Recognizing a helical face of the Spirurina BUB1 N-terminal domain

A surface that mixes oily and charged side chains poses a double problem: a partner must cover the nonpolar atoms while leaving the charges either paired or in water. The target here, a BUB1 N-terminal domain-containing protein from Spirurina, presented such a surface, formed by helices and their adjoining loops. Every structure described was modeled, and every effect on binding is a prediction rather than a measurement.

Target sequence: MVVGFFESLPPFVKTLPETKQLDYVLNQLKWMENNFDDDENNHRLRKAAMETVLRYSVESNPFYNDERLLYVFCIVGKLSRTMGMKLVMEELHNRKQFYELAEFYVKWAEIFAEERNKERFNEIWSKAVKANAKPISRVDEAFR

Starting minibinder, 64 residues: MSKRERLKKFIKRLAPNYDNPDEIVDDALELMKTKSAEETAEEIAEEYNIDDFDALFLVNQMQS

The binder laid its fourth helix across the site, flanked by its first and third. At each step, a script made swaps in the incumbent, the best design so far.

The first step paired F53→L with D54→N in the binder's fourth helix. F53 had nestled among target R46, M50, V76, L79 and S80, while D54 hydrogen-bonded to target T82. Against the incumbent, predicted binding was judged worse. The leucine reached target M83 but left R46 and L79, and the asparagine lost the hydrogen bond. Either loss could have mattered.

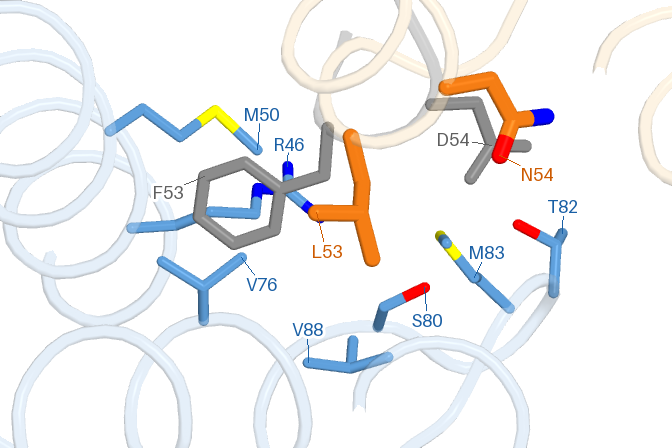
F53→L and D54→N near target R46, M50, V76 and T82, with old side chains gray, new ones orange and target residues blue. Here and below, any dashes link polar atoms that lie close in one sampled model; the text goes by what most predictions agree on, which may be fewer bonds.

Next came L56→F and F57→M on the same helix. L56 had rested on target M50, V53 and L54, and F57 on target F73, M83, V88, E91 and L92. The result was a large predicted loss. The new phenylalanine gave up V53, and the methionine touched only M50, F73 and M83. Two neighboring nonpolar contacts had been reshaped at once, probably spoiling the fit.

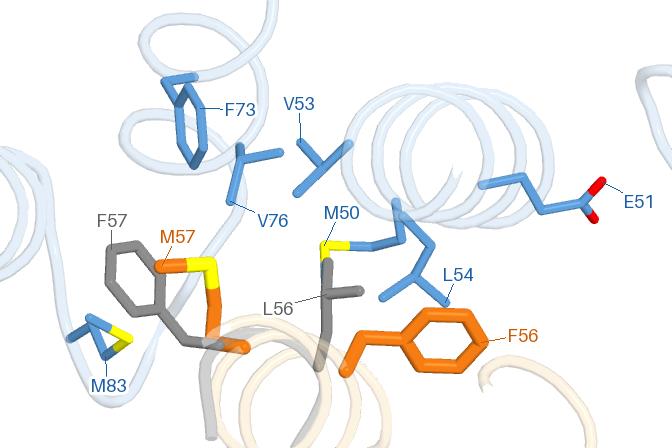
L56→F and F57→M among target M50, V53, L54, F73 and M83.

The following step concerned D54→Q and Q63→F. Binder D54 had bonded to target T82, while Q63, ending the fourth helix, bonded to the backbone of target L54 and lay against L54 and V58. The pair hurt predicted binding. The new glutamine leaned on target M83, and the phenylalanine found no lasting partner. Two hydrogen bonds had apparently been surrendered for little return.

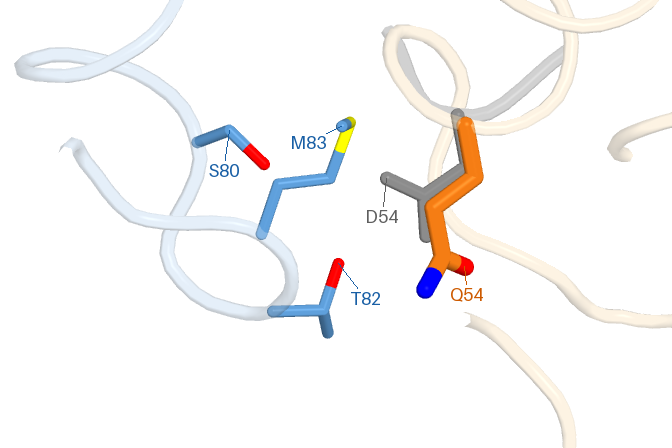
D54→Q beside target S80, T82 and M83.

F57→H and S64→D altered the binder ring seated against target F73 and V88, and the terminal serine beside target E59. With these swaps, the binder was expected to bind far less tightly. No reliable bound arrangement emerged, so any explanation rests on chemistry alone: histidine may have been too polar for that seat, and aspartate may have repelled E59.

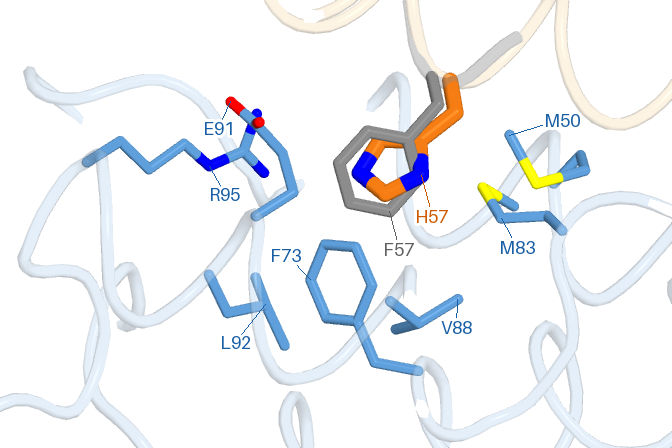
F57→H with target F73, M83, V88 and E91.

F10→N and S64→N replaced a first-helix ring lying on target E91 and the serine next to target E59. This variant's computed binding was on par with that of the incumbent, which stayed. Binder N10 only grazed E91, whereas N64 hydrogen-bonded to the backbone of target S57 and E59. The changes may have offset each other, or both may have mattered little.

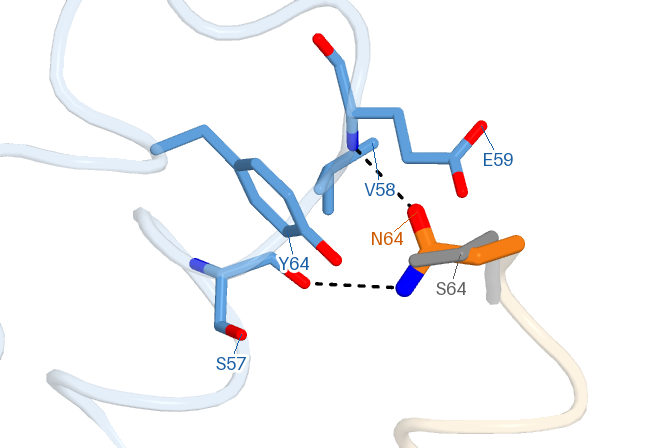
S64→N near target S57, V58 and E59.

E38→R was then combined with Q63→L. In the binder's third helix, E38 had formed a salt bridge with target K47 while pressing against the like-charged target E51; Q63 had held the backbone of target L54. Predicted binding was judged worse. The arginine paired with E51 but now faced K47, exchanging one repulsion for another, and the leucine made no stable contact. The lost backbone bond was a plausible cost.

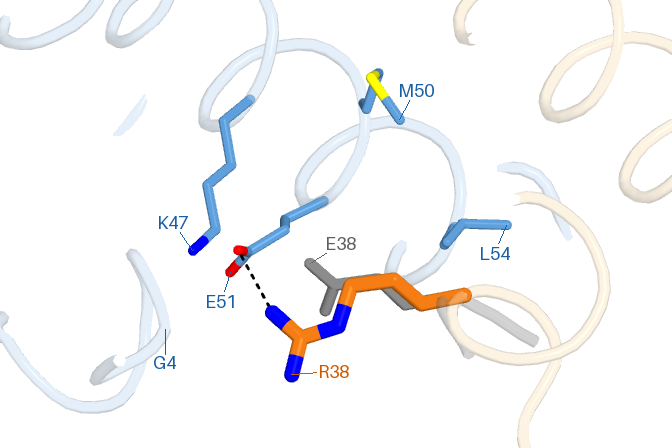
E38→R near target K47 and E51.

F53→A and L56→F shrank the binder side chain that reached target V76 and L79, and enlarged the one covering target M50, V53 and L54. The modeled result was a loss relative to the incumbent. The alanine retained only target R46, and the phenylalanine again missed V53, reaching target K47 instead. Extra bulk at one position seemed unable to replace packing removed at another.

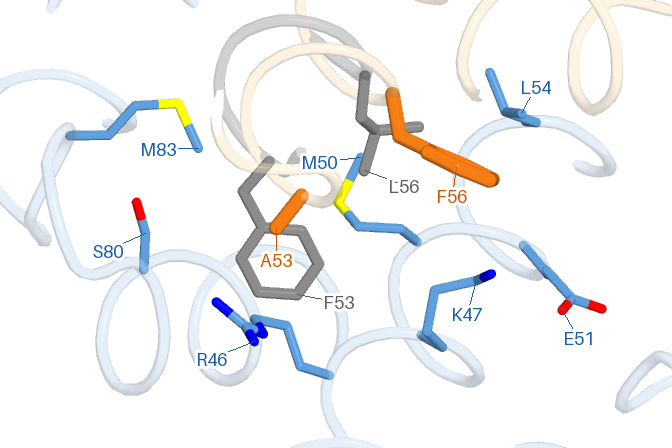
F53→A and L56→F beside target R46, K47, M50 and L54.

Another step joined A37→M to D51→G. In the binder's third helix, A37 had touched target L54, and in the loop before the fourth, D51 had paired with target R46. The swaps badly hurt predicted binding. Methionine still touched L54, but glycine lost the salt bridge. That loss, a looser loop or the bulk of methionine could each have contributed.

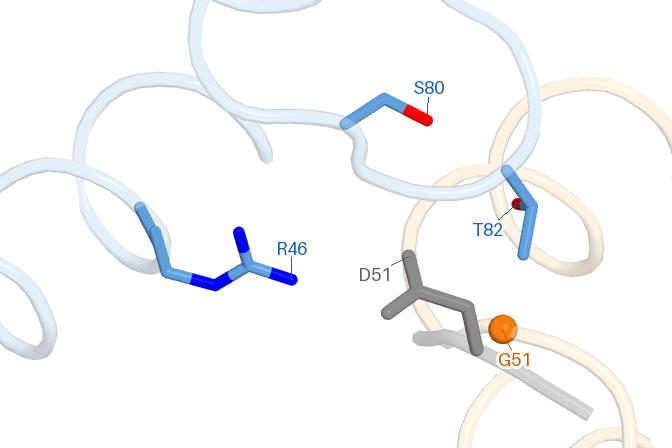
D51→G near target R46, S80 and T82.

F53→L returned alongside Q61→K. Binder F53 had occupied the patch around target V76, and Q61, farther along the helix, had hydrogen-bonded to target R95. With this pair, the binder was expected to bind about as tightly, and the incumbent stayed. This time leucine kept all the ring's partners, while lysine formed a salt bridge with target E91. Position 53 therefore appeared not to require an aromatic ring, although the lysine might have masked a cost.

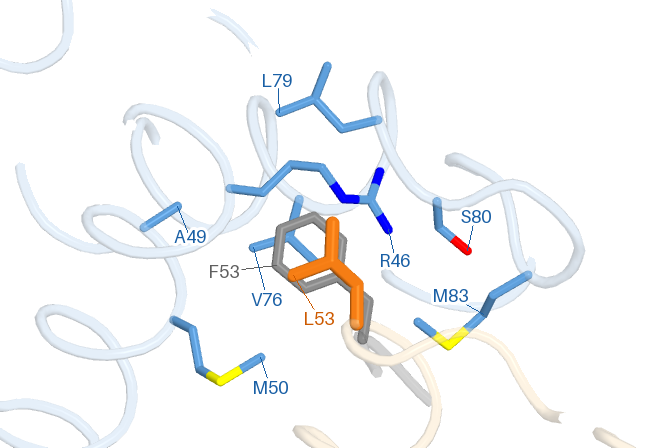
F53→L among target R46, M50, V76, L79 and S80.

F10→K and F57→Y changed two binder rings that touched target E91, the second also lying against target F73, M83, V88 and L92. This variant's computed binding was far weaker than the incumbent's, and it could not be placed on the target with confidence. Burying tyrosine's hydroxyl among nonpolar groups was a possible penalty, though the lysine's share was unknown.

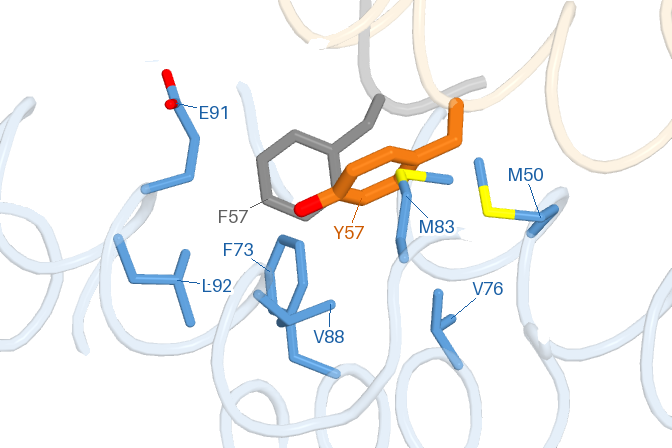
F57→Y with target F73, M83, V88 and L92.

F10→H came with N60→D. Binder F10 had lain on target E91, while N60, in the fourth helix, touched target V53 and hydrogen-bonded to target R95 and to both the side chain and backbone of target S57. Predicted binding was judged far worse, and the modeled placement was too uncertain to interpret. An aspartate side chain cannot donate hydrogen bonds as an amide does, which may have undone that network.

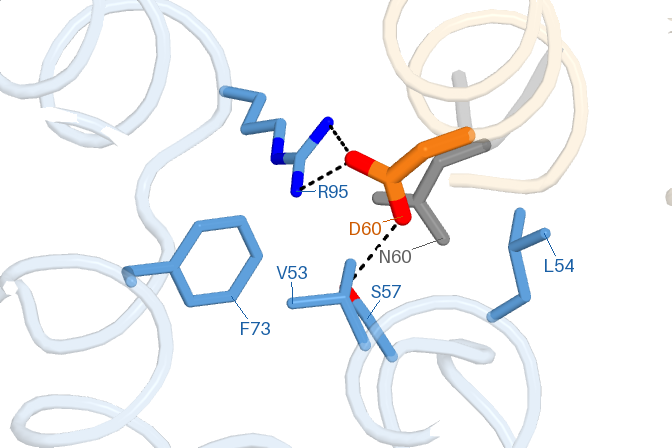
N60→D with target V53, S57 and R95.

F10→W and E42→A enlarged the binder ring on target E91 and trimmed a third-helix glutamate that only brushed target K47. The result was a predicted loss. Tryptophan spread onto target M83 and L87, and binder R6 replaced R13 as the salt-bridge partner of E91, but binder E38 lost its bridge to K47. The disturbance nearby may have outweighed the broader packing.

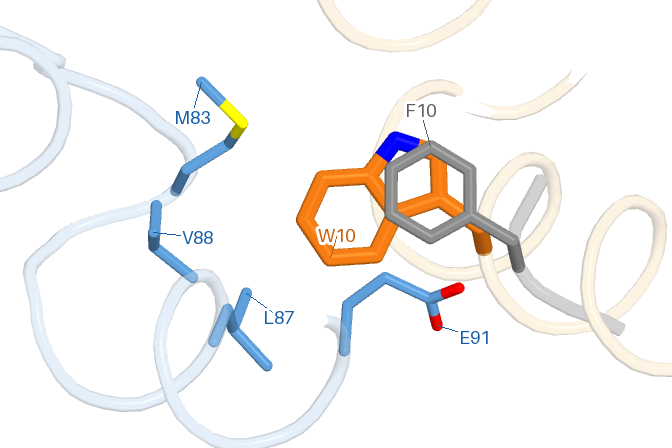
F10→W against target M83, L87 and E91.

The next pair was Q61→E and S64→N. Binder Q61 had hydrogen-bonded to target R95, and S64 had rested against target E59. The swaps helped predicted binding, and both were carried forward. E61 formed a salt bridge with R95, and N64 bonded to the backbone of E59. Since S64→N had earlier appeared in a neutral pair, the charge pairing was an attractive explanation, though neither swap was tested alone.

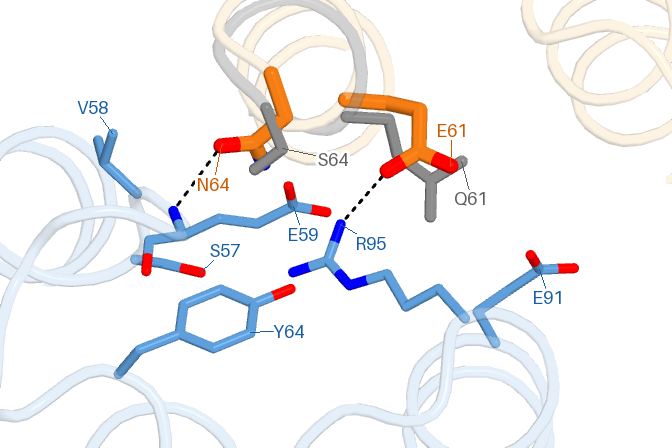
Q61→E and S64→N near target E59, E91 and R95.

On this incumbent, D51→H and F57→M replaced the partner of target R46 and the ring against target F73, M83, V88 and E91. With them, the binder was expected to bind about as tightly, and neither was kept. Histidine traded the salt bridge for contact with target T82, and methionine held all the ring's partners except V88. In hindsight, neither losing that bridge nor placing methionine at 57 seemed sufficient to explain the earlier large losses, although the background had since changed.

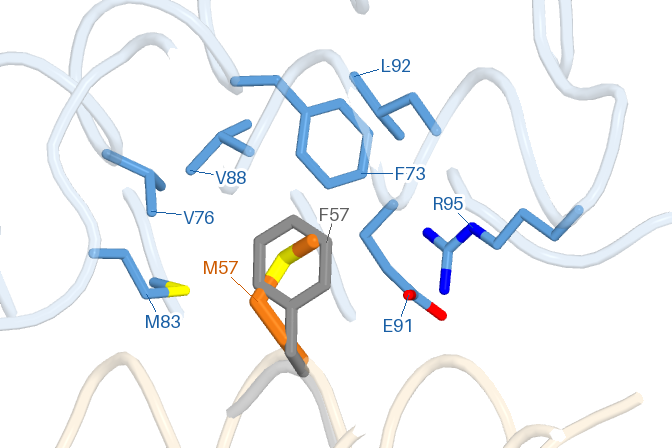
F57→M among target F73, M83, V88 and E91.

E38→L and A41→V both lay in the binder's third helix. E38 had been attracted by target K47 and repelled by target E51, and A41 had scarcely reached target M50. This variant's computed binding was stronger, and it became the incumbent. Leucine lay against E51, and both new side chains met target L54. Removing the repulsion and adding nonpolar cover probably more than repaid the lost salt bridge.

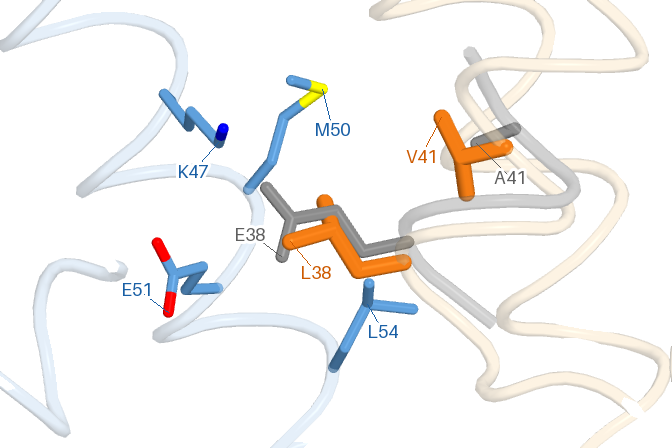
E38→L and A41→V beside target K47, M50, E51 and L54.

F10→V and F53→I exchanged two binder rings for branched side chains. F10 now lay on target M83 and E91, and F53 on target R46, M50, V76, L79 and S80. Predicted binding was judged better, and both swaps were retained. Valine hardly reached E91, against which binder R13 now packed. Isoleucine kept every partner but M50, which binder L38 took up, and binder D52 settled against R46. Smaller side chains may have let their neighbors fit more closely, but the credit could not be divided.

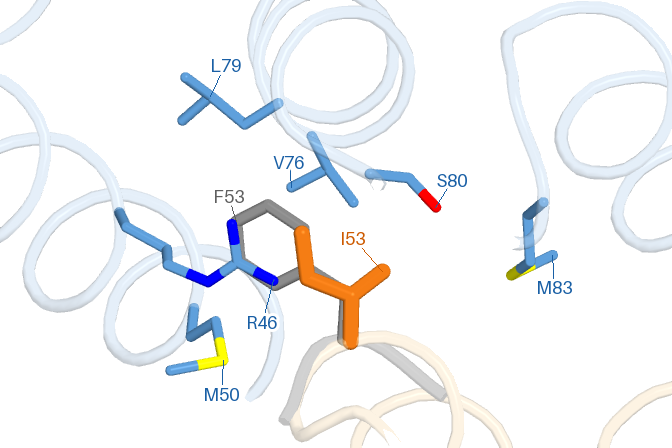
F53→I among target R46, M50, V76, L79 and S80.

A37→P and N49→D changed the binder alanine on target L54 and a loop residue with no persistent target contact. The predicted result was parity, and the incumbent stood. Proline still touched L54, and the aspartate remained unengaged, consistent with an interface that had changed little.

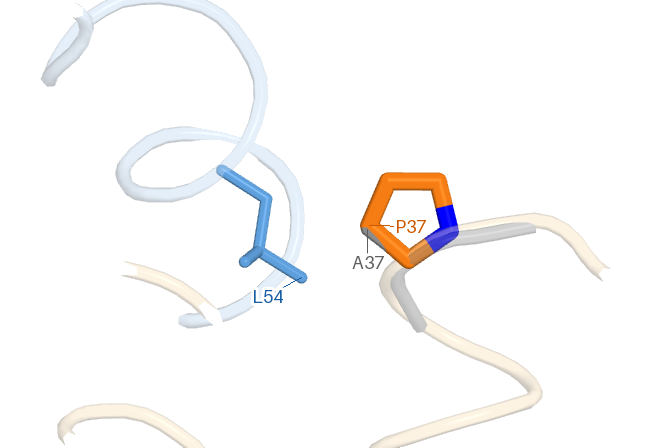
A37→P beside target L54.

The best design overall carried F10→V, E38→L, A41→V, F53→I, Q61→E and S64→N. It was predicted to bind far better than the start, with a confidently modeled interface.

Final sequence: MSKRERLKKVIKRLAPNYDNPDEIVDDALELMKTKSALETVEEIAEEYNIDDIDALFLVNEMQN

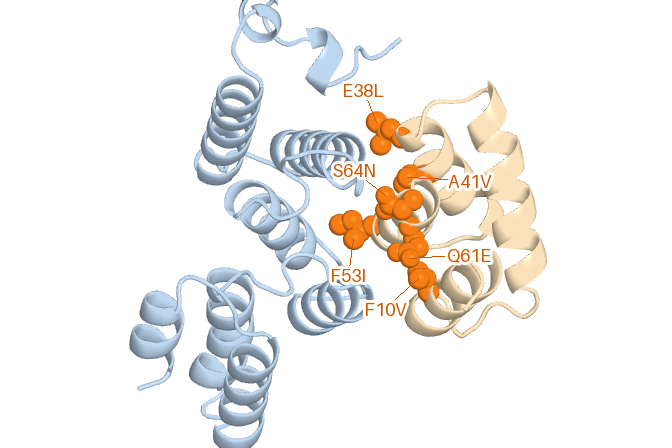
The final complex, with the target pale blue, the binder pale orange and side chains that differ from the start as orange spheres.

Because swaps always came in pairs, the preferences of single positions remain inferences. The predictions favored a nonpolar center on the binder's fourth helix: isoleucine at 53 against target V76 and L79, leucine at 56 over target M50, V53 and L54, and phenylalanine at 57 against target F73 and M83, with methionine tolerated there in one setting. Leucine at 38 and valine at 41 extended this face, while position 10 needed no ring.

Around that center, they favored matched polar groups: binder N60 bonded to target S57 and R95, binder E61 paired with R95, and amides at binder 63 and 64 holding the target backbone. Binder aspartates 51 and 52 stayed paired with target R46, and binder D54 with target T82. The changes to avoid, each seen only in variants predicted to bind less well, were polar rings at binder 57, aspartate at 60 or 64, phenylalanine at 56, alanine at 53, amides at 54, nonpolar side chains at 63, and glycine at 51 together with methionine at 37.